The target is the PH domain of mouse diacylglycerol kinase delta: TILKEGMLTKQNNSFQRSKRRYFKLRGRTLYYAKTAKSIIFDEVDLTDASVAESSTKNVNNSFTVITPCRKLILCADNRKEMEDWIAALKTVQN

The starting binder is an antibody Fv: VH: QVQLQQSGAELVKPGASVKLSCKASGYTFTNDDIYWVKQRPGQGLEWIGEIDPKFDETNFNEKFKSKATLTVDKSSSTAYMQLSSLTSEDSAVYYCTREDPGGYWGQGTLVTVSA VL: DIQMTQSPASLSVSVGETVTITCRASENVGDYLAWYQQKQGKSPQLLVYAADSLADGVPSRFSGSGSGTQYSLKINSLQSEDFGSYYCQHMHGDRSTFGGGTKLEIK

Here is the predicted structure of the unmutated complex.
């Protein structure tokens, strides 16, 4: 069962680039790809993840998902959507 | 140490195709995009396009969509760019570069199109 | 594609002077803007990323500034090794564009 899905802006680690990605939260795994219909999705295990609103230079509605293996810097289209994503992610991080 | 090692210079005839390579080392190849840049003698830099090795996803400057084809071989950590239907306008140095971090660039490959 | 208008196209200056190079984008690029230096016969080298962050090993006399559609690279107290060409590049969205370049010559 999908807990939340939709487009988010994903930034690279150095903030040199951003791209739109489709995200899908199912179980304890965050999936993302170019589109909802993509064949290949990257998978991010949320075991031991932390999620928090973050300050990203010149970008509003930013939050960060940190796991032992990954760091994702994500931006929602508005504050409500950011808060909804953070809430959904927190329901599964532990 | 991150390195992008490009293939050697090419001398080719008009109408032919050429395939340039860019071998990456010193980082996890699928973690970052590779993009390609053209520079004609005495001219500026032109962004050709990029490939995301994780998703096999490409994006192109509209000018180059029908000229360039980008591929990767994940097992050898190598990106390729094929240029088709070569003309004298394609004579240039071609660079590969990685997006993150730090702006690491290959040394460039000179392509000369001559009858 | 987003157009990047870089000015001036060339500049002749003396060692010790301060230079400003500007780059205007046709659309907001969200500070996904980089500056490169290219010396003749060499690959470009990253100077600034994210509009105002200095790349590792770049001297502090270089600085980037700007936001939205207007960006600048400033070189304080120009050194003889600073001559060459300079380019801006946006990396916002699925595409990227370089500015036309600025050739910095020693007077």
């Amino acid at each position: 069962t999908i807990l939340k899905e939709g487009m988010l802006t994903k930034q690279n680690n150095s903030f040199q680039r951003s791209k739109r990605r489709y995200f899908k939260l199912r179980g304890r795994t965050l999936y993302y790809a170019k589109t909802a219909k993509s064949i290949i999705f990257d998978e991010v295990d949320l075991t031991d993840a932390s999620v928090a609103e973050s300050s990203t230079k010149n970008v509003n509605n930013s939050f960060t998902v940190i796991t032992p293996c990954r760091k994702l810097i994500l931006c929602a289209d508005n504050r409500k959507e950011m808060e909804d994503w953070i809430a959904a992610l927190k329901t599964v991080q532990n | 140490q991150v390195q992008l090692q490009q293939s050697g210079a090419e001398l080719v005839k008009p109408g032919a195709s050429v395939k340039l390579s860019c071998k990456a080392s010193g980082y996890t190849f699928t973690n970052d995009d590779i993009y390609w840049v053209k520079q004609r003698p005495g001219q500026g830099l032109e962004w050709i396009g990029e490939i995301d090795p994780k998703f096999d996803e490409t994006n192109f400057n509209e000018k180059f969509k029908s000229k360039a084809t980008l591929t990767v071989d994940k097992s050898s950590s190598t990106a390729y760019m094929q240029l088709s239907s070569l003309t004298s306008e394609d004579s240039a140095v071609y660079y590969c570069t990685r997006e993150d971090p730090g702006g690491y660039w290959g040394q460039g490959t000179l392509v000369t199109v001559s009858a | 594609d987003i157009q990047m208008t870089q000015s001036p196209a060339s500049l002749s200056v003396s060692v010790g002077e301060t230079v400003t190079i500007t780059c205007r984008a046709s659309e907001n690029v969200g500070d996904y803007l980089a500056w490169y230096q290219q010396k003749q016969g060499k690959s470009p080298q990253l100077l600034v990323y994210a509009a105002d962050s200095l790349a590792d090993g770049v001297p502090s006399r270089f600085s980037g500034s700007g936001s939205g559609t207007q960006y600048s690279l400033k070189i304080n107290s120009l050194q003889s090794e600073d001559f060459g060409s300079y380019y801006c590049q946006h990396m916002h969205g699925d595409r990227s564009t370089f500015g036309g370049g600025t050739k910095l010559e020693i007077k």

The site centers on a target loop running from Asn12 to Arg17, along with Lys19 and Arg21 on the adjoining strand. Acidic heavy-chain residues meet these positive charges, heavy-chain Phe55 lies against a patch around the target's Tyr32 and Ile40, and the light chain reaches both the loop and the target's Lys57 and Asn58. Numbering is sequential along each chain, and residues without a chain label belong to the target. All structures and outcomes here are computed predictions, unverified by experiment. Each design is built on and compared with the best so far, the incumbent.

Taken on its own, light-chain Y49F is predicted to be binding-neutral. This framework tyrosine rests against the target's Gln16, while phenylalanine leans on Phe15 instead. The hydroxyl seems dispensable in this pose, and the starting design remains the incumbent.

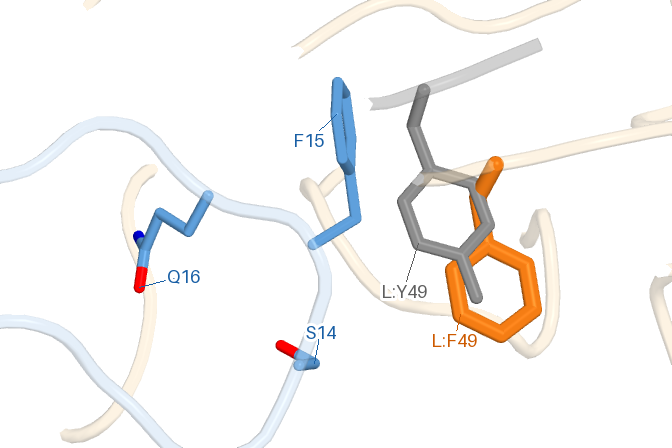
Light-chain Y49F beside target Ser14, Phe15 and Gln16, with the old side chain in gray, the new one in orange and target residues in blue. In every panel, a dashed line is a polar contact in that particular model; the text goes by what most predictions agree on, which may be fewer bonds.

Here's what heavy-chain P101G does in the model: it keeps affinity about the same. The CDR-H3 proline only grazes the target's Ser14, and the more flexible glycine grazes Ser14 and Gln16. With little contact either way, there seems little to gain or lose. Proline stays.

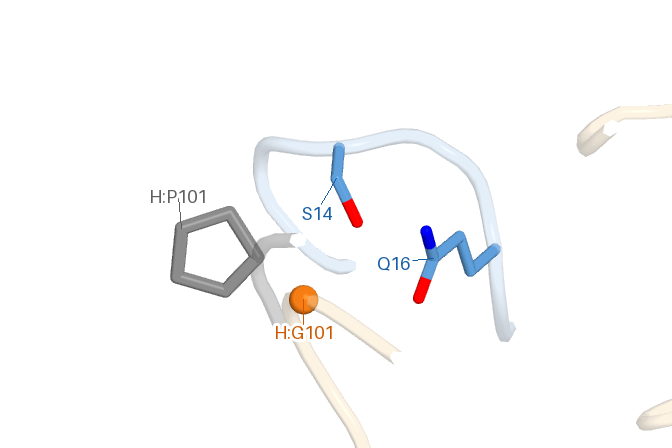
Heavy-chain P101G with target Ser14 and Gln16.

Light-chain Y49V is probably indistinguishable from the incumbent in predicted binding. Valine keeps the contact with the target's Gln16 without needing a ring, and heavy-chain Asp100 picks up a contact with Asn13. That brings no clear advantage, so the change is dropped.

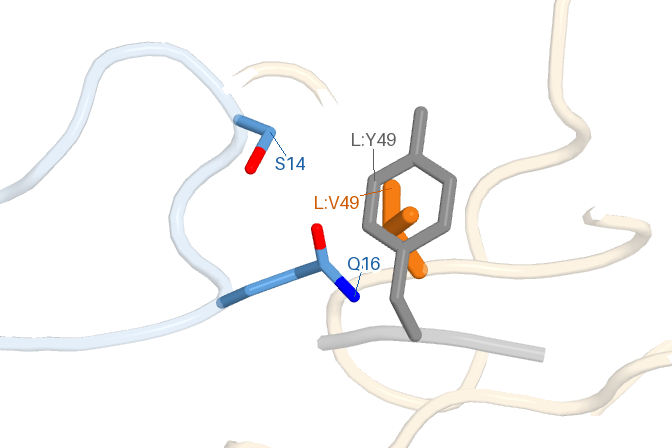
Light-chain Y49V with target Ser14 and Gln16.

There is reason to expect that light-chain Y49G makes binding neither stronger nor weaker. Removing the side chain leaves only a faint touch on the target's Gln16, which suggests that this position contributes little in the starting pose. Tyrosine is retained.

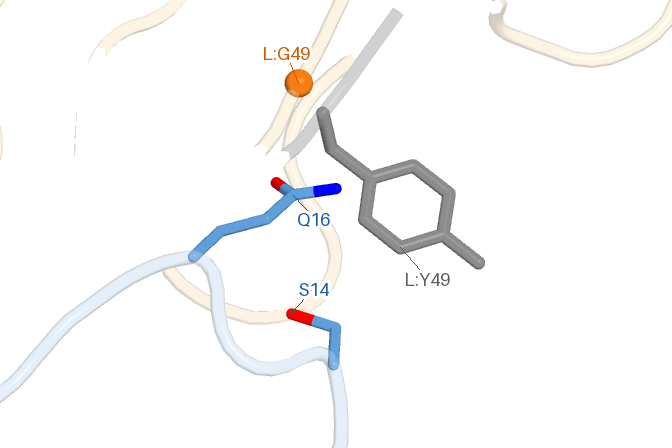
Light-chain Y49G with target Ser14 and Gln16.

Now, when it comes to heavy-chain G102R with light-chain D31S, predicted binding stays where it was. Glycine skims the target's Gln16, and arginine finds no lasting partner. Serine gives up the aspartate's hydrogen bond to Asn58. Elsewhere, heavy-chain Glu99 gains a hydrogen bond to Asn12, while light-chain Met91 loses its backbone bond to Arg17. These effects may cancel, and neither change is kept.

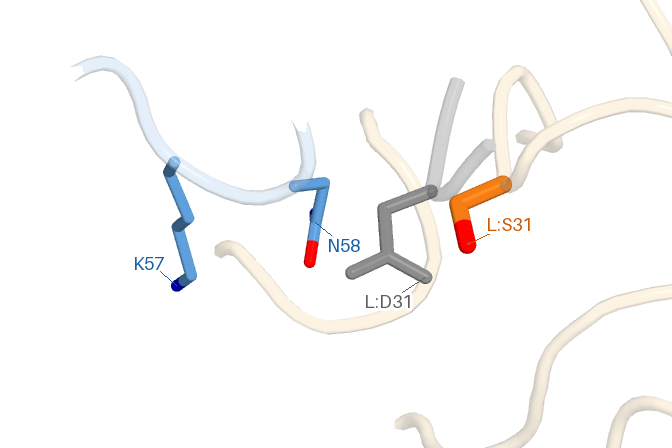
Light-chain D31S with target Lys57 and Asn58.

Taken on its own, light-chain Y32R appears to favor binding in the model. The CDR-L1 tyrosine hydrogen-bonds to the target's Gln11 and lies against Phe15, Arg17 and Ser18. Arginine instead bonds to the backbone of Ser14, Phe15 and Gln16. Its guanidinium group is well suited to gathering backbone carbonyls, a plausible source of the gain.

The pose also shifts. The salt bridge to the target's Lys19 passes from heavy-chain Glu50 to heavy-chain Asp52, heavy-chain Asn31 reaches Asn12 and Arg70, and heavy-chain Phe55 leaves Phe41 and Asp42. This design becomes the incumbent.

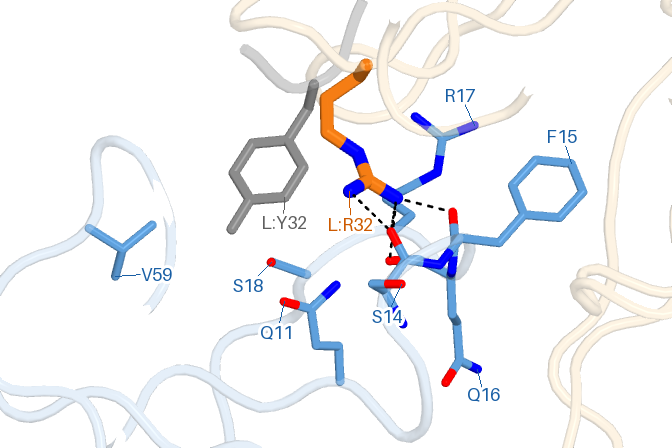
Light-chain Y32R with target Gln11, Ser14 through Ser18, and Val59.

Here's what heavy-chain D52Q and F55Y do together: they sharply lower predicted affinity. In the incumbent, these CDR-H2 positions form salt bridges with the target's Lys19 and Arg21 and cover Arg21, Tyr32, Ala33 and Lys34. Glutamine removes a charge, and tyrosine adds a hydroxyl that needs room and a partner. Either could hurt, but the variant has no reliable pose to inspect. Both are discarded.

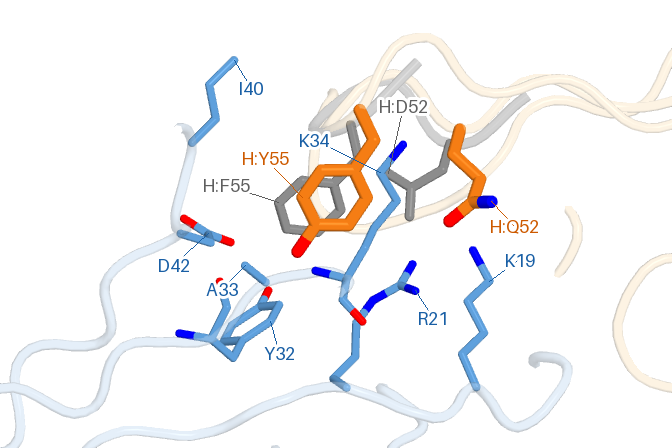
Heavy-chain F55Y and D52Q laid onto the earlier design's pose, with target Lys19, Arg21, Tyr32, Ala33, Lys34, Ile40 and Asp42.

Heavy-chain D32W with light-chain D31E is predicted to be far looser than the incumbent. Tryptophan presses against the target's Gln16, where aspartate only brushed the loop. Glutamate keeps the hydrogen bond to Asn58 but loses the salt bridge to Lys57. Heavy-chain Glu99, light-chain Leu46 and light-chain Tyr49 also lose loop contacts, despite gains in CDR-H2. The bulky ring may displace the loop, though the two changes can't be separated. Neither survives.

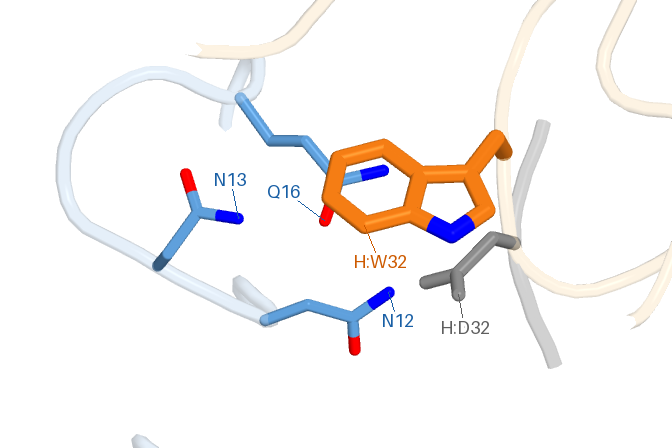
Heavy-chain D32W with target Asn12, Asn13 and Gln16.

There is reason to expect that heavy-chain N31Y and E99V make binding stronger. Tyrosine preserves the asparagine's contacts with the target's Asn12 and Arg70 and adds a backbone hydrogen bond to Gln16. Valine gives up the glutamate's bond to the Arg17 backbone, keeps the Asn13 and Gln16 contacts, and adds one with Phe15, a natural neighbor for a nonpolar side chain.

Heavy-chain Asp32 now hydrogen-bonds to Asn13 and Gln16, although heavy-chain Lys54 loses its salt bridge to Asp42. A closer fit around the loop may explain the gain, which belongs to the pair. Both enter the incumbent.

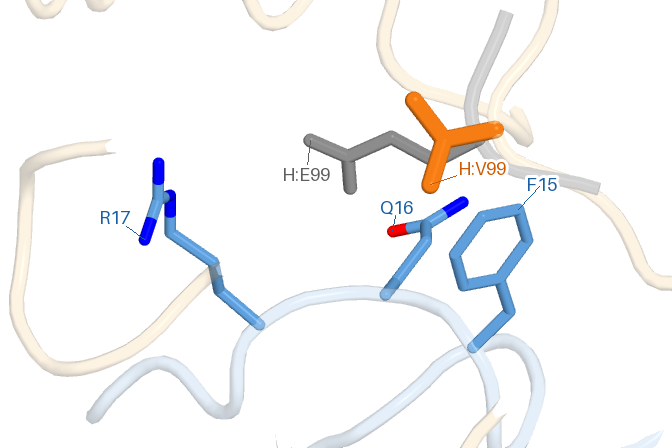
Heavy-chain E99V with target Phe15, Gln16 and Arg17.

Now, when it comes to light-chain D31S and R95P, predicted binding gets much worse. Serine loses the aspartate's links to the target's Lys57 and Asn58. Proline, which has no backbone NH and restricts the shape of CDR-L3, loses the arginine's backbone bond to Arg17. Heavy-chain bonds to the loop rearrange too. The earlier tolerance of D31S casts suspicion on proline, but that was in a different pose and pairing. The incumbent stands.

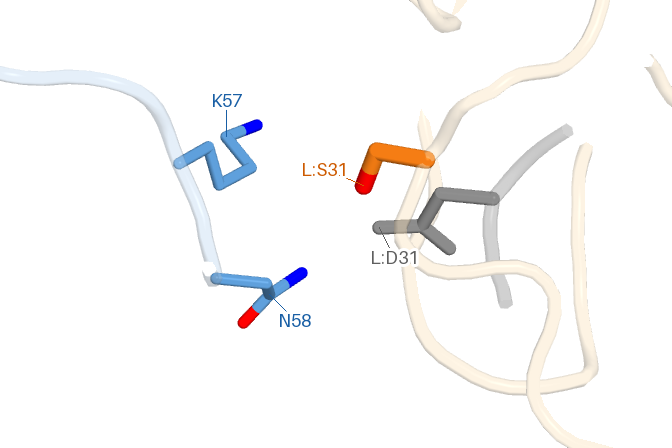
Light-chain D31S with target Lys57 and Asn58.

Taken together, heavy-chain D33N and F55I are predicted to strongly disfavor binding. Asparagine cannot reproduce the aspartate's salt bridge to the target's Lys19. Isoleucine lacks the flat ring that now spans Arg21, Tyr32, Ala33, Lys34, Ile40 and Phe41. The model cannot place this variant with confidence, so both explanations are conjecture. The pair is dropped.

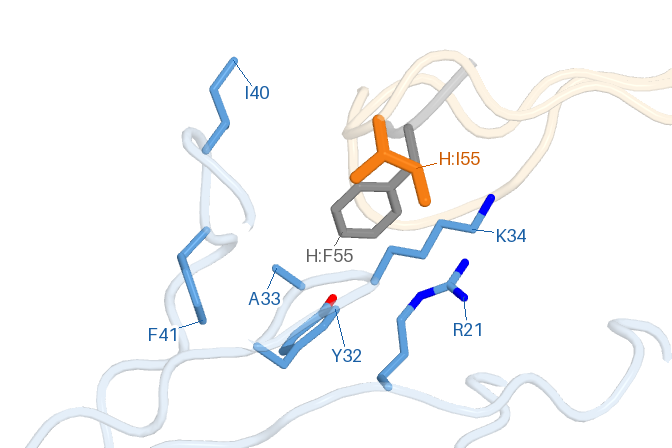
Heavy-chain F55I with target Arg21, Tyr32, Ala33, Lys34, Ile40 and Phe41.

Here's what heavy-chain E57Y and light-chain D94L do: they greatly lower predicted affinity. The glutamate forms a salt bridge with the target's Arg21 and rests against Lys34, while the aspartate just reaches Arg17. No dependable pose emerges for the variant. Removing negative charge opposite such a basic surface is a plausible cause, and both acids stay.

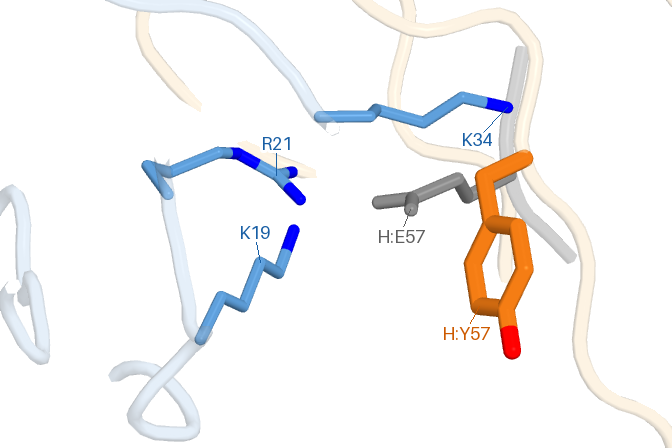
Heavy-chain E57Y laid onto the earlier design's pose, with target Lys19, Arg21 and Lys34.

Light-chain G93D is probably indistinguishable from the incumbent in modelled affinity. Glycine and aspartate both bond to the target's Arg17 through the backbone, and the added carboxylate forms no salt bridge. Simply placing an acid near an arginine seems insufficient. Glycine remains.

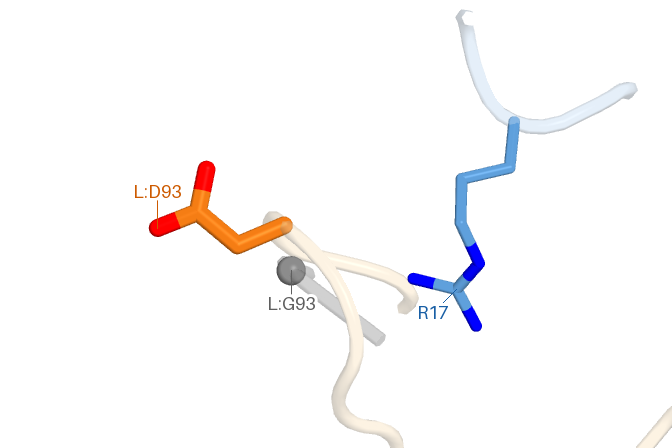
Light-chain G93D with target Arg17.

There is reason to expect that heavy-chain Y31N and D100E make binding much weaker. Restoring asparagine keeps the contacts with the target's Asn12 and Arg70 but loses the backbone bond to Gln16. Position 100 stays marginal, with glutamate grazing only Asn13. Heavy-chain Asp32 and Val99 also lose their hydrogen bonds to the loop. That network looks important, though either change could have disturbed it. Both are set aside.

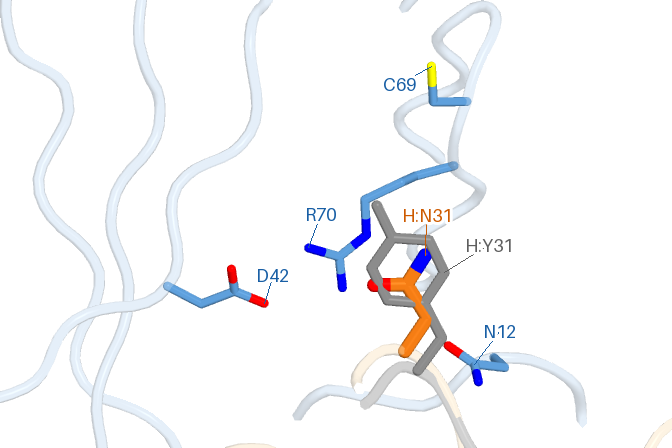
Heavy-chain Y31N with target Asn12, Asp42, Cys69 and Arg70.

Now, when it comes to heavy-chain P101E and light-chain G93N, predicted binding gets worse. Glutamate keeps the proline's contact with the target's Asn13 and adds hydrogen bonds to Ser14, while asparagine preserves the backbone bond to Arg17. Heavy-chain Tyr31 loses its bond to Gln16, but the contacts don't clearly explain the decline. Extra hydrogen bonds are no guarantee, and the incumbent holds.

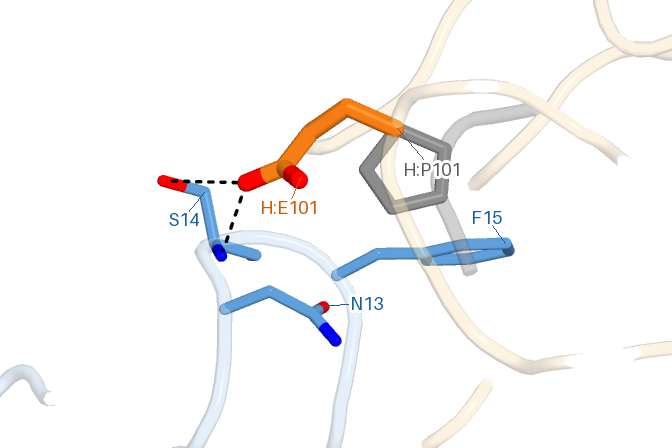
Heavy-chain P101E with target Asn13, Ser14 and Phe15.

Taken together, heavy-chain D100N and light-chain A50K appear to favor binding in the model. Asparagine brushes the target's Asn13 and Phe15 just as aspartate did. Lysine, like alanine, skims Ser14, and extends toward Thr56 and Lys57. Light-chain Tyr49 gains a hydrogen bond to Ser14, while light-chain Asp31 loses its bonds to Lys57 and Asn58. Shedding an unpaired charge beside the loop might help, but the contacts offer no clear explanation. The pair joins the incumbent.

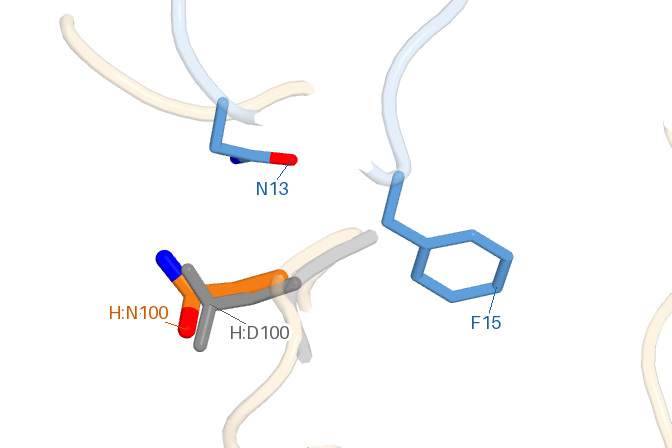
Heavy-chain D100N with target Asn13 and Phe15.

Here's what heavy-chain F55V and light-chain Y49W do: they cut predicted affinity substantially. Valine reaches only the target's Lys34 and Phe41, abandoning Arg21, Tyr32, Ala33 and Ile40. Tryptophan still lies against Ser14 and Phe15 but loses the tyrosine's hydrogen bond. Heavy-chain Lys54 regains its salt bridge to Asp42 without rescuing the design. The uncovered patch is a likely cause, though tryptophan may contribute. Neither change is kept.

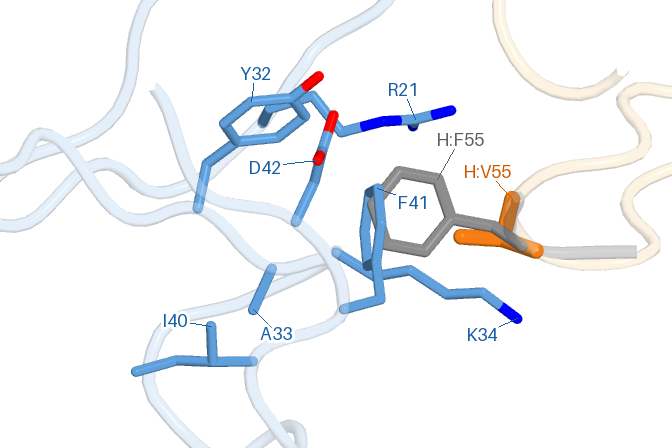
Heavy-chain F55V with target Arg21, Tyr32, Ala33, Lys34, Ile40, Phe41 and Asp42.

Heavy-chain D52E is predicted to bind about as tightly as the incumbent. This is surprising, because the aspartate's salt bridges to the target's Lys19 and Arg21 fade to glancing contacts. Retaining negative charge nearby may matter more than exact pairing. Aspartate stays.

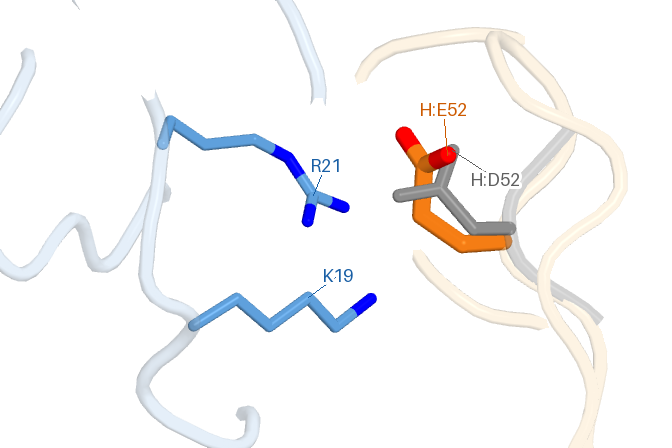
Heavy-chain D52E with target Lys19 and Arg21.

The best design carries heavy-chain N31Y, E99V and D100N with light-chain Y32R and A50K. It has a confidently modelled interface and is predicted to bind far better than the start: VH: QVQLQQSGAELVKPGASVKLSCKASGYTFTYDDIYWVKQRPGQGLEWIGEIDPKFDETNFNEKFKSKATLTVDKSSSTAYMQLSSLTSEDSAVYYCTRVNPGGYWGQGTLVTVSA VL: DIQMTQSPASLSVSVGETVTITCRASENVGDRLAWYQQKQGKSPQLLVYKADSLADGVPSRFSGSGSGTQYSLKINSLQSEDFGSYYCQHMHGDRSTFGGGTKLEIK

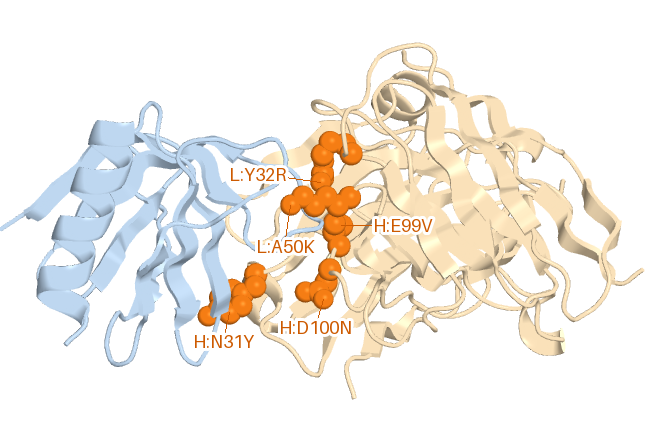
The final complex, with the target in pale blue, the binder in pale orange and side chains that differ from the start as orange spheres.

The predictions favor a binder that grips the backbone of the target's Asn12 to Arg17 loop. Arginine at light-chain 32 is the one improvement isolated to a single change. Heavy-chain Tyr31, Asp32 and Val99 hold the loop through hydrogen bonds, and the backbone of light-chain 91, 93 and 95 secures Arg17. The target's Phe15 sits among largely nonpolar side chains: heavy-chain Val99 and Pro101, and light-chain Ala34, Leu46, Tyr49 and Met91. Neutral asparagine at heavy-chain 100 and lysine at light-chain 50 are favored as a pair.

Beyond the loop, the predictions favor acids at heavy-chain 33, 50, 52 and 57, facing the target's Arg17, Lys19 and Arg21, and phenylalanine at heavy-chain 55 across the Tyr32 and Ile40 patch. They argue against neutralizing the acids at heavy-chain 33, 52 or 57, replacing that ring, adding bulk at heavy-chain 32 or putting proline at light-chain 95, although each of these warnings comes from paired changes.